Antibody mutations against Actinocorallia hydroxyisourate hydrolase

The target is hydroxyisourate hydrolase from Actinocorallia: MSLTLRVVDSVRGRPAAELPVRLDRYDGNTWQAVDEGVTGGAGELAFAVAEAGLYRARAAIGQYFTTKFPEIQIIFEFTPGDRVELQVTPAGYSACLVTP

The starting antibody Fv, with heavy (H:) and light (L:) chains each numbered sequentially, is: VH: EVQLVESGGGLVQPGGSLRLSCAASGFNFLIGYMTWVRQAPGKGLEWIGYISLGWGDIYYASWAKSRSTISRDTSKNTVYLQMGSLRAEDMAVYYCARYVKSNDVRTDAWGQGTTVTVSS VL: AIRMTQSPSSFSASTGDRVTITCQASESINNYLSWYQQKPGKAPKLLIYYANRLRSGVPSRFSGSGSGTDFTLTISSLQPEDFATYYCAQDLSPATRSWVFGGGTKVEIK

Co-folded model of the target and the binder:
């Protein structure tokens, strides 16, 4: 029962560890803060979230790389069981929502 | 190893102020929350406020908001608590603590505390 | 502001007893509840987070349960080192913008 995010450092070909991420949920009017954390050694971060809805993940890649993209924001519709896959470099990123 | 060392306690006069420091080491000072908590003699724990190290947000307990300031100096890996208009009920041990969530695990670290005595 | 009500405030127990401590939040905090142990002269020590997850190194005789507003800490077989004061706390998070402790429960040797 969690929203899981996995981040890969595509420059070094390894998990992006200790990358700060903040999670928000849209309530129909404004973004409400849910939780925050850092990715672990496998590049993963799990938030104890069970509800489907519209979410925003804010990844502070400027704390991981020297980059012109100090923060990445990914907005996605979450259904329990989905996970976010993020690949990052100093010059860009890609994101996938992976469904069961 | 994560280490947090509080300092700046001691004897203060009623109506005076305090400025406490929490020197931190052993972790990335831009990650997690740093918090201040106090405990009066024989009493429970009382939260004062926190700072989100990654985003800079600062929040205070409602009782502390009007007379407390939390700040940091990133170059010294130090968080500060300033509190004015001190009274006898402010006599306490003051702790700083760090909270971080890494993956699905939440961890903390606490300093040893610094004692503030308000003269009467 | 959220208020945390903890009971009992103190009680006496013997080694080997099952101990139950309760904590009630004034409004739902989902599972954002932690339990702390504090011994005299020491800083608090995290035992349980997210209501029921044991911190690494905490003995399995400690367990937590509950969600929403009602939470319980259980010590299945009290050991001599478990005589301490226990606090519940609404977890620190950007959603709550606060860290609120219960009044504490002192567990004394009978």
């Amino acid at each position: 029962m969690s929203l899981t995010l996995r981040v890969v450092d595509s420059v070094r070909g390894r998990p992006a560890a200790e990358l700060p991420v903040r999670l928000d949920r849209y309530d129909g009017n404004t973004w409400q803060a849910v939780d925050e954390g850092v990715t672990g050694g496998a590049g993963e971060l799990a938030f104890a979230v069970a509800e489907a809805g519209l979410y925003r993940a804010r990844a502070a890649i400027g704390q991981y790389f020297t980059t012109k993209f100090p923060e990445i924001q990914i907005i996605f519709e979450f259904t329990p069981g989905d996970r976010v896959e993020l690949q990052v470099t100093p010059a860009g990123y890609s994101a996938c929502l992976v469904t069961p | 190893e994560v280490q947090l060392v509080e300092s700046g306690g001691g004897l203060v006069q009623p109506g005076g102020s305090l400025r406490l420091s929490c020197a931190a080491s052993g972790f990335n000072f831009l990650i997690g929350y740093m918090t201040w908590v106090r405990q009066a003699p024989g009493k429970g724990l009382e939260w004062i406020g926190y700072i989100s190290l990654g985003w800079g947000d600062i929040y205070y307990a409602s009782w502390a908001k009007s007379r407390s300031t939390i700040s940091r100096d990133t170059s010294k890996n130090t968080v500060y608590l300033q509190m004015g208009s001190l009274r006898a009920e402010d006599m306490a041990v003051y702790y700083c603590a760090r909270y971080v969530k890494s993956n699905d695990v939440r961890t903390d670290a606490w300093g040893q505390g610094t004692t503030v005595t308000v003269s009467s | 502001a959220i208020r945390m009500t903890q009971s009992p405030s103190s009680f006496s127990a013997s080694t080997g007893d099952r101990v139950t401590i309760t904590c009630q939040a004034s409004e739902s905090i989902n599972n954002y509840l932690s339990w702390y142990q504090q011994k005299p002269g020491k800083a608090p020590k995290l035992l349980i987070y997210y209501a029921n997850r044991l911190r690494s190194g905490v003995p399995s005789r400690f367990s937590g349960s509950g969600s929403g507003t009602d939470f319980t800490l259980t010590i299945s077989s009290l050991q001599p080192e478990d005589f301490a004061t226990y606090y519940c706390a609404q977890d620190l998070s950007p959603a709550t913008r606060s860290w609120v402790f219960g009044g504490g429960t002192k567990v004394e040797i009978k």

All structures and binding effects here are model predictions, and experiments might show something different.

What happens when H:K101H is paired with L:Y32R?

Prediction: The pair is predicted to be neutral, so the starting design remains the parent sequence. In CDR-H3, H:K101 forms a salt bridge with target D35 (target residues carry no prefix). Histidine loses it but keeps the hydrogen bonds to the V38 and A46 backbones. Meanwhile L:R32 in CDR-L1 makes its own bridge to D35, so one positive charge may stand in for the other.

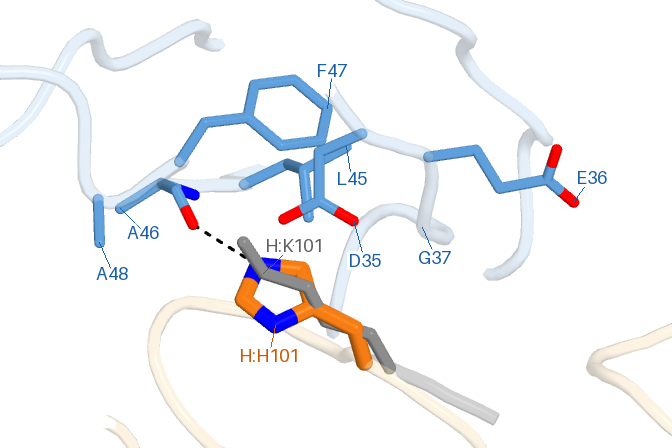
H:K101H beside D35, G37, A46 and F47, with the old side chain gray, the new one orange and target residues blue. Throughout, dashed lines are the polar contacts of just the one model drawn; the text counts only contacts that most of the models share.

What do H:K101L and H:S102G do together?

Prediction: Predicted affinity decreases sharply, and the model cannot place the antibody reliably. Leucine cannot pair with D35, and this time no new charge compensates. H:S102 only grazes V38, T39 and G40, but glycine could loosen the loop. The parent sequence stays.

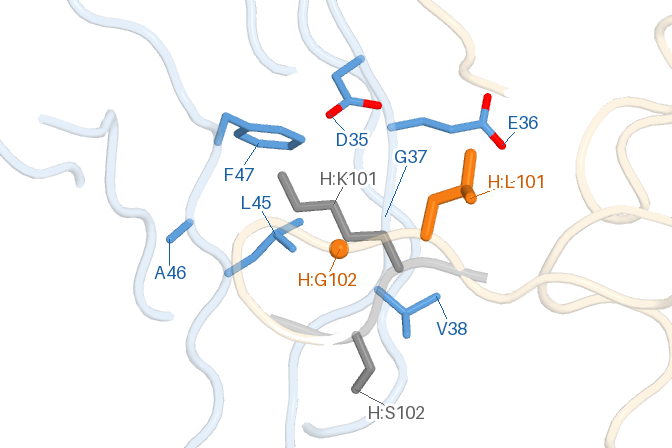
H:K101L and H:S102G near D35, V38 and A46, overlaid on the parent's pose.

How does the antibody respond to H:S52R with L:S93D?

Prediction: This variant is predicted to be strongly deleterious, with no dependable binding mode, and is dropped. H:S52 in CDR-H2 hydrogen bonds to R22, while L:S93 in CDR-L3 lies at the edge of D35. Each mutation puts a charge near a like charge, so repulsion is plausible at either site.

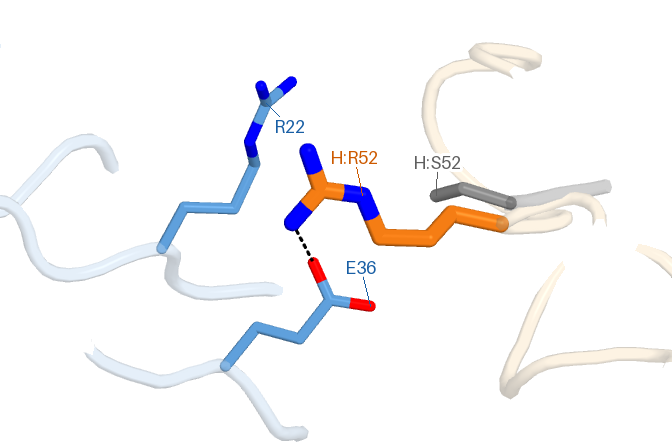
H:S52R with target R22 and E36.

What about H:S52L combined with H:W55F?

Prediction: Again predicted affinity falls steeply, leaving the pose uncertain and the parent unchanged. Leucine removes the hydroxyl that bonds to R22, and phenylalanine shrinks the ring lying against P20, V21, R22 and E36. This variant alone cannot separate the two effects.

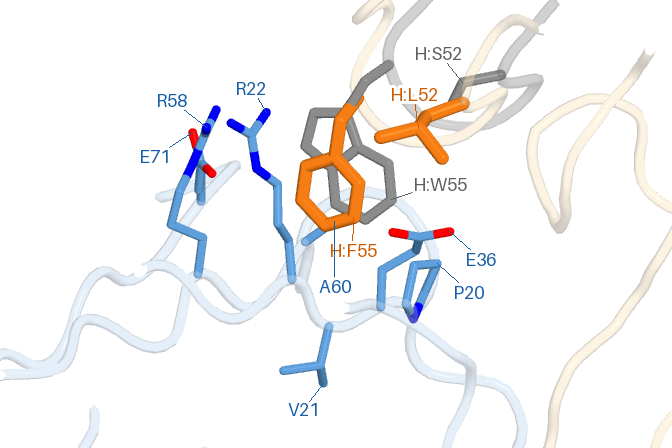
H:S52L and H:W55F near P20, V21, R22 and E36.

What follows from H:N103Q, H:R106K and L:Y32S?

Prediction: The trio is predicted to be highly deleterious and is set aside, with no trustworthy complex to inspect. In the parent, H:N103 rests against E44 and bonds backbone to backbone with V38, H:R106 bridges to D35, and L:Y32 is peripheral. The heavy-chain swaps preserve polarity and charge but alter reach, which may matter here.

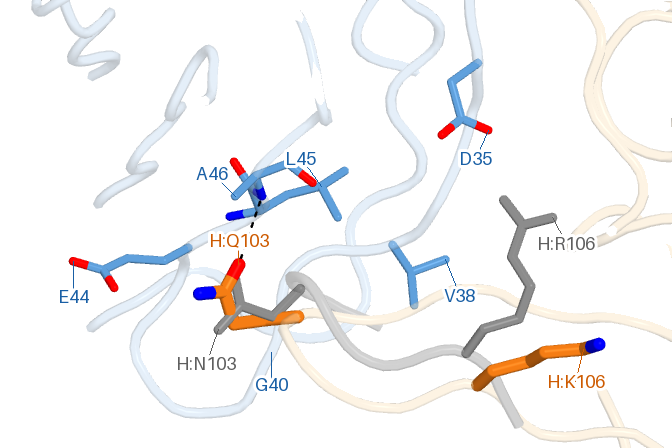
H:N103Q and H:R106K near D35, V38 and E44.

How do H:L30Y, H:N103L and L:A95M fare?

Prediction: Predicted affinity decreases greatly, no pose is convincing, and the parent stands. H:L30 in CDR-H1 only brushes Q63, and L:A95 sits against V34, where methionine might be too bulky. Leucine also strips the polar amide from H:103. Any of these could contribute.

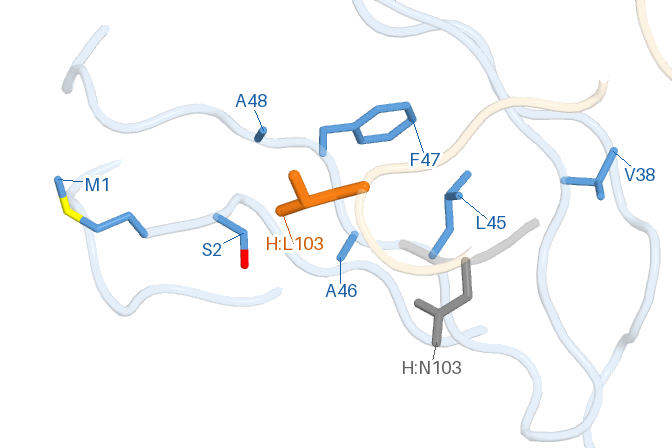
H:N103L near V38, L45 and A46, superimposed on the parent's pose.

What is the effect of H:G54Y plus H:S102T?

Prediction: Predicted affinity increases, and this variant becomes the parent sequence. H:G54 offers only a backbone hydrogen bond to Q63, in a target helix, whereas tyrosine lays a ring against A60 and Q63. Threonine, a methyl group larger than serine, turns a glancing contact with V38 into real packing.

H:N28 also gains a hydrogen bond to Q63. The added contacts apparently outweigh the lost bonds from H:S52 to R22 and H:K101 to A46, and the approach of H:D57 to the similarly charged E36.

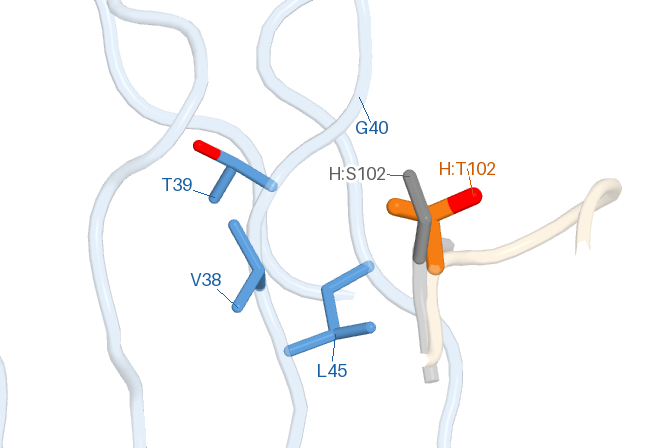
H:S102T beside V38, T39 and G40.

What comes of adding H:W55F, H:D57T and L:N52S?

Prediction: The combination is predicted to be beneficial, and all three mutations are carried forward. H:D57 bridges to R22 but sits close to acidic E36. Uncharged threonine hydrogen bonds to both, probably relieving repulsion. H:Y54 gains a hydrogen bond to E71, and H:Y33 and L:R97 gain bonds to the E36 and A33 backbones.

Phenylalanine covers the same residues as tryptophan, namely P20, V21, R22, E36 and R58. That casts suspicion on H:S52L in the earlier pairing, although the parent differed. L:52 makes no lasting target contact before or after.

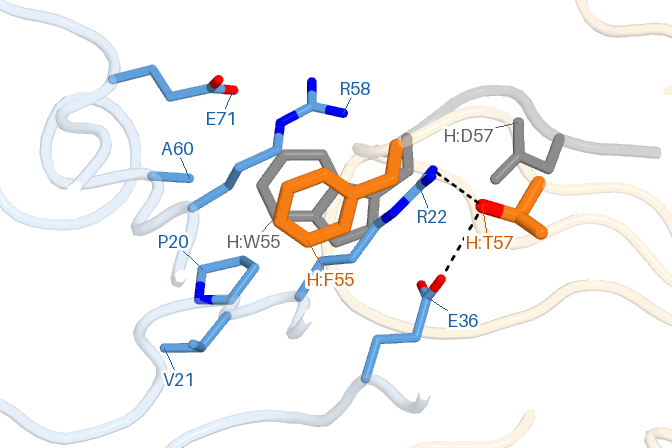
H:W55F and H:D57T with P20, R22, E36 and R58.

What changes with H:Y33F and H:Y59H?

Prediction: Predicted affinity is essentially unchanged, and the parent is retained. Phenylalanine still leans on E36 but loses the hydrogen bond to its backbone, suggesting that the hydroxyl is dispensable. H:59 gives up only a marginal contact with A33.

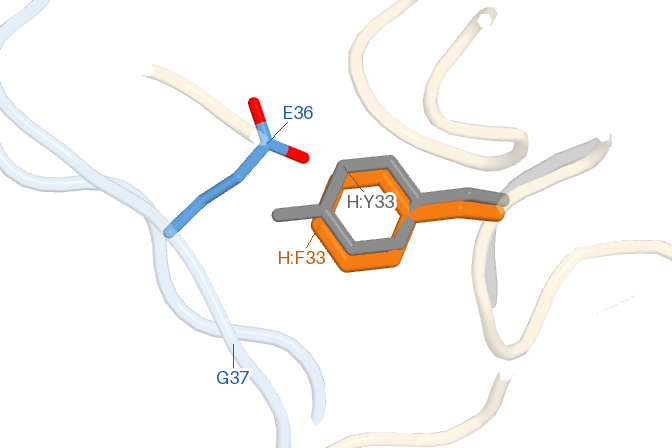
H:Y33F next to E36 and G37.

Where do H:Y33R, H:N103Y and L:P94R lead?

Prediction: Together they are predicted to be deleterious and are not kept. H:R33 forms salt bridges with D35 and E36, but other contacts disappear. H:Y103 loses asparagine's hydrogen bond to the A46 backbone, L:R94 loses proline's packing on D35, and H:F55 and H:T57 let go of E36. New salt bridges do not guarantee a net gain.

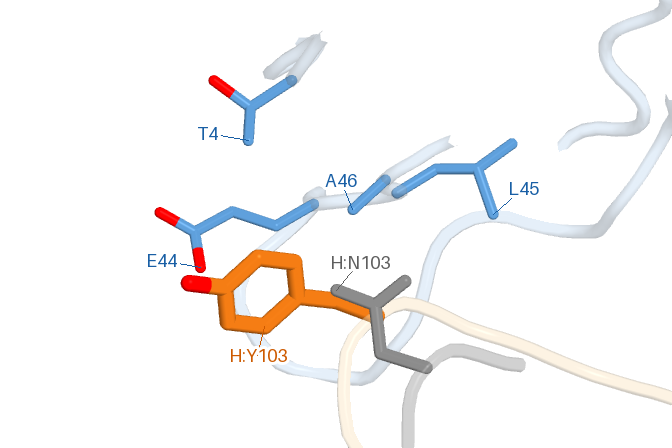
H:N103Y alongside E44, L45 and A46.

How does the parent take H:I31V, H:Y33A and L:D91N?

Prediction: Predicted affinity increases, making this variant the new parent sequence. H:I31 touches P20, while the smaller valine nestles against E18, P20 and V38. H:V100 now also meets V38. Alanine at H:33 gives up the E36 contacts, and L:91 stays away from the target. Trimming bulk may let the surfaces settle together, though no mutation can be credited alone.

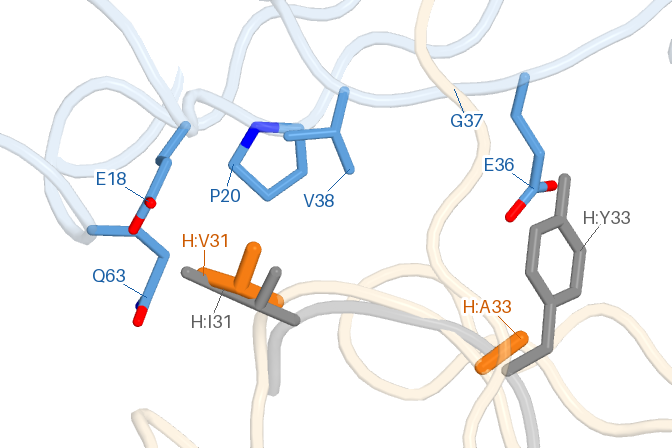
H:I31V and H:Y33A near E18, P20, E36 and V38.

What results from H:V31D, H:Y50F and H:Y54L?

Prediction: A large decrease in predicted affinity rules this variant out, and its pose is unresolved. Aspartate brings a negative charge to nonpolar P20 and V38, near acidic E18. Leucine replaces a ring that spans P20, A60, Q63 and E71, and it cannot hydrogen bond to E71. Both seem likelier causes than the change at H:50, which scarcely reaches E36.

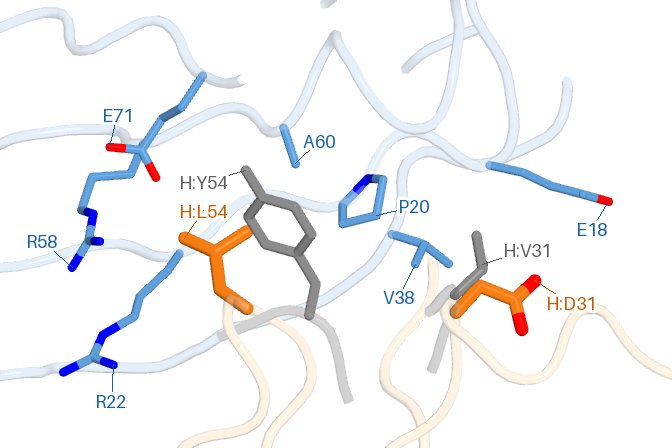
H:V31D and H:Y54L near E18, P20, V38, A60 and E71.

What if the mutations are H:T102M and L:Y32L?

Prediction: They are predicted to be strongly deleterious, so the parent stays. H:T102 fits against V38 and G40, but methionine contacts E36 instead, and L:32 loses its faint contact with A48. The long side chain may not fit the threonine site, shifting the antibody's position.

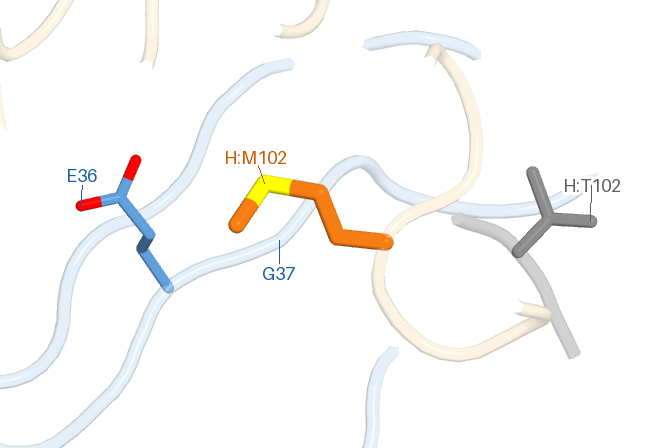
H:T102M near E36 and G37, with the parent overlaid on the variant's pose.

How does H:Y54N behave alongside H:T102L?

Prediction: Predicted affinity drops markedly, no clear binding mode emerges, and neither mutation is adopted. Asparagine lacks tyrosine's broad face and its reach toward E71. Leucine, like methionine, may be too large beside V38 and G40.

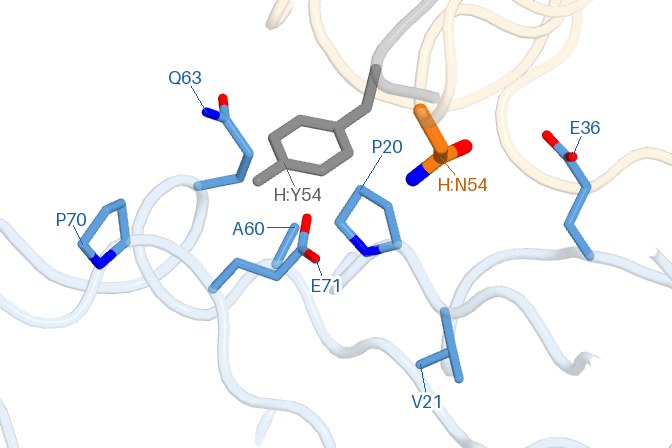
H:Y54N near P20, A60, Q63 and E71, placed on the parent's pose.

What do H:Y54H, H:F55L and H:N103S produce?

Prediction: The set is predicted to be severely deleterious, without a credible pose, and the parent is kept. Both CDR-H2 aromatics give way to smaller side chains, probably reducing coverage around P20. Serine may also be too short to reproduce the contacts of H:N103 with L45 and A46.

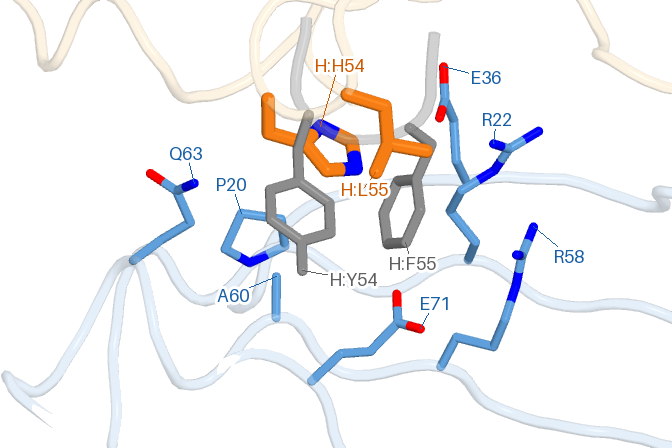
H:Y54H and H:F55L near P20, R22, R58 and E71.

The best design overall carries H:I31V, H:Y33A, H:G54Y, H:W55F, H:D57T, H:S102T, L:N52S and L:D91N. Its interface is confidently modelled, and its predicted affinity is far above that of the start.

Its sequence is: VH: EVQLVESGGGLVQPGGSLRLSCAASGFNFLVGAMTWVRQAPGKGLEWIGYISLYFGTIYYASWAKSRSTISRDTSKNTVYLQMGSLRAEDMAVYYCARYVKTNDVRTDAWGQGTTVTVSS VL: AIRMTQSPSSFSASTGDRVTITCQASESINNYLSWYQQKPGKAPKLLIYYASRLRSGVPSRFSGSGSGTDFTLTISSLQPEDFATYYCAQNLSPATRSWVFGGGTKVEIK

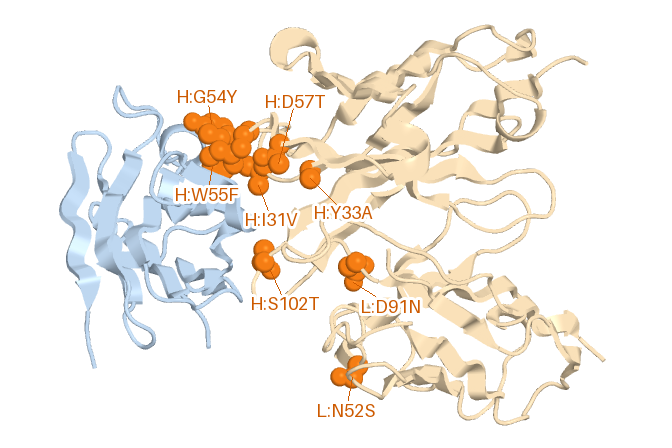
The whole final complex, with the target pale blue, the antibody pale orange and side chains that differ from the start as orange spheres.

For this target, the predictions favor an antibody that covers the exposed strands mainly with its heavy-chain loops. Aromatic rings suit H:54 and H:55, with tyrosine reaching A60, Q63 and E71 and phenylalanine lying over P20 to R22. Small, uncharged hydroxyl side chains suit H:52 and H:57, near the opposite charges of R22 and E36. Around V38, compact residues fit well, namely valine at H:31 and H:100 and threonine at H:102, while H:33 can be as small as alanine.

The predictions also favor a positive partner for D35, supplied by H:K101, along with that residue's backbone bond to V38. Asparagine is the safest choice at H:103, beside L45 and A46, since every variant replacing it loses predicted affinity. They disfavor charges placed near like charges, large side chains at H:52 or H:102, and replacing H:Y54 with leucine, asparagine or histidine. Because every variant combines mutations, these preferences remain inferences.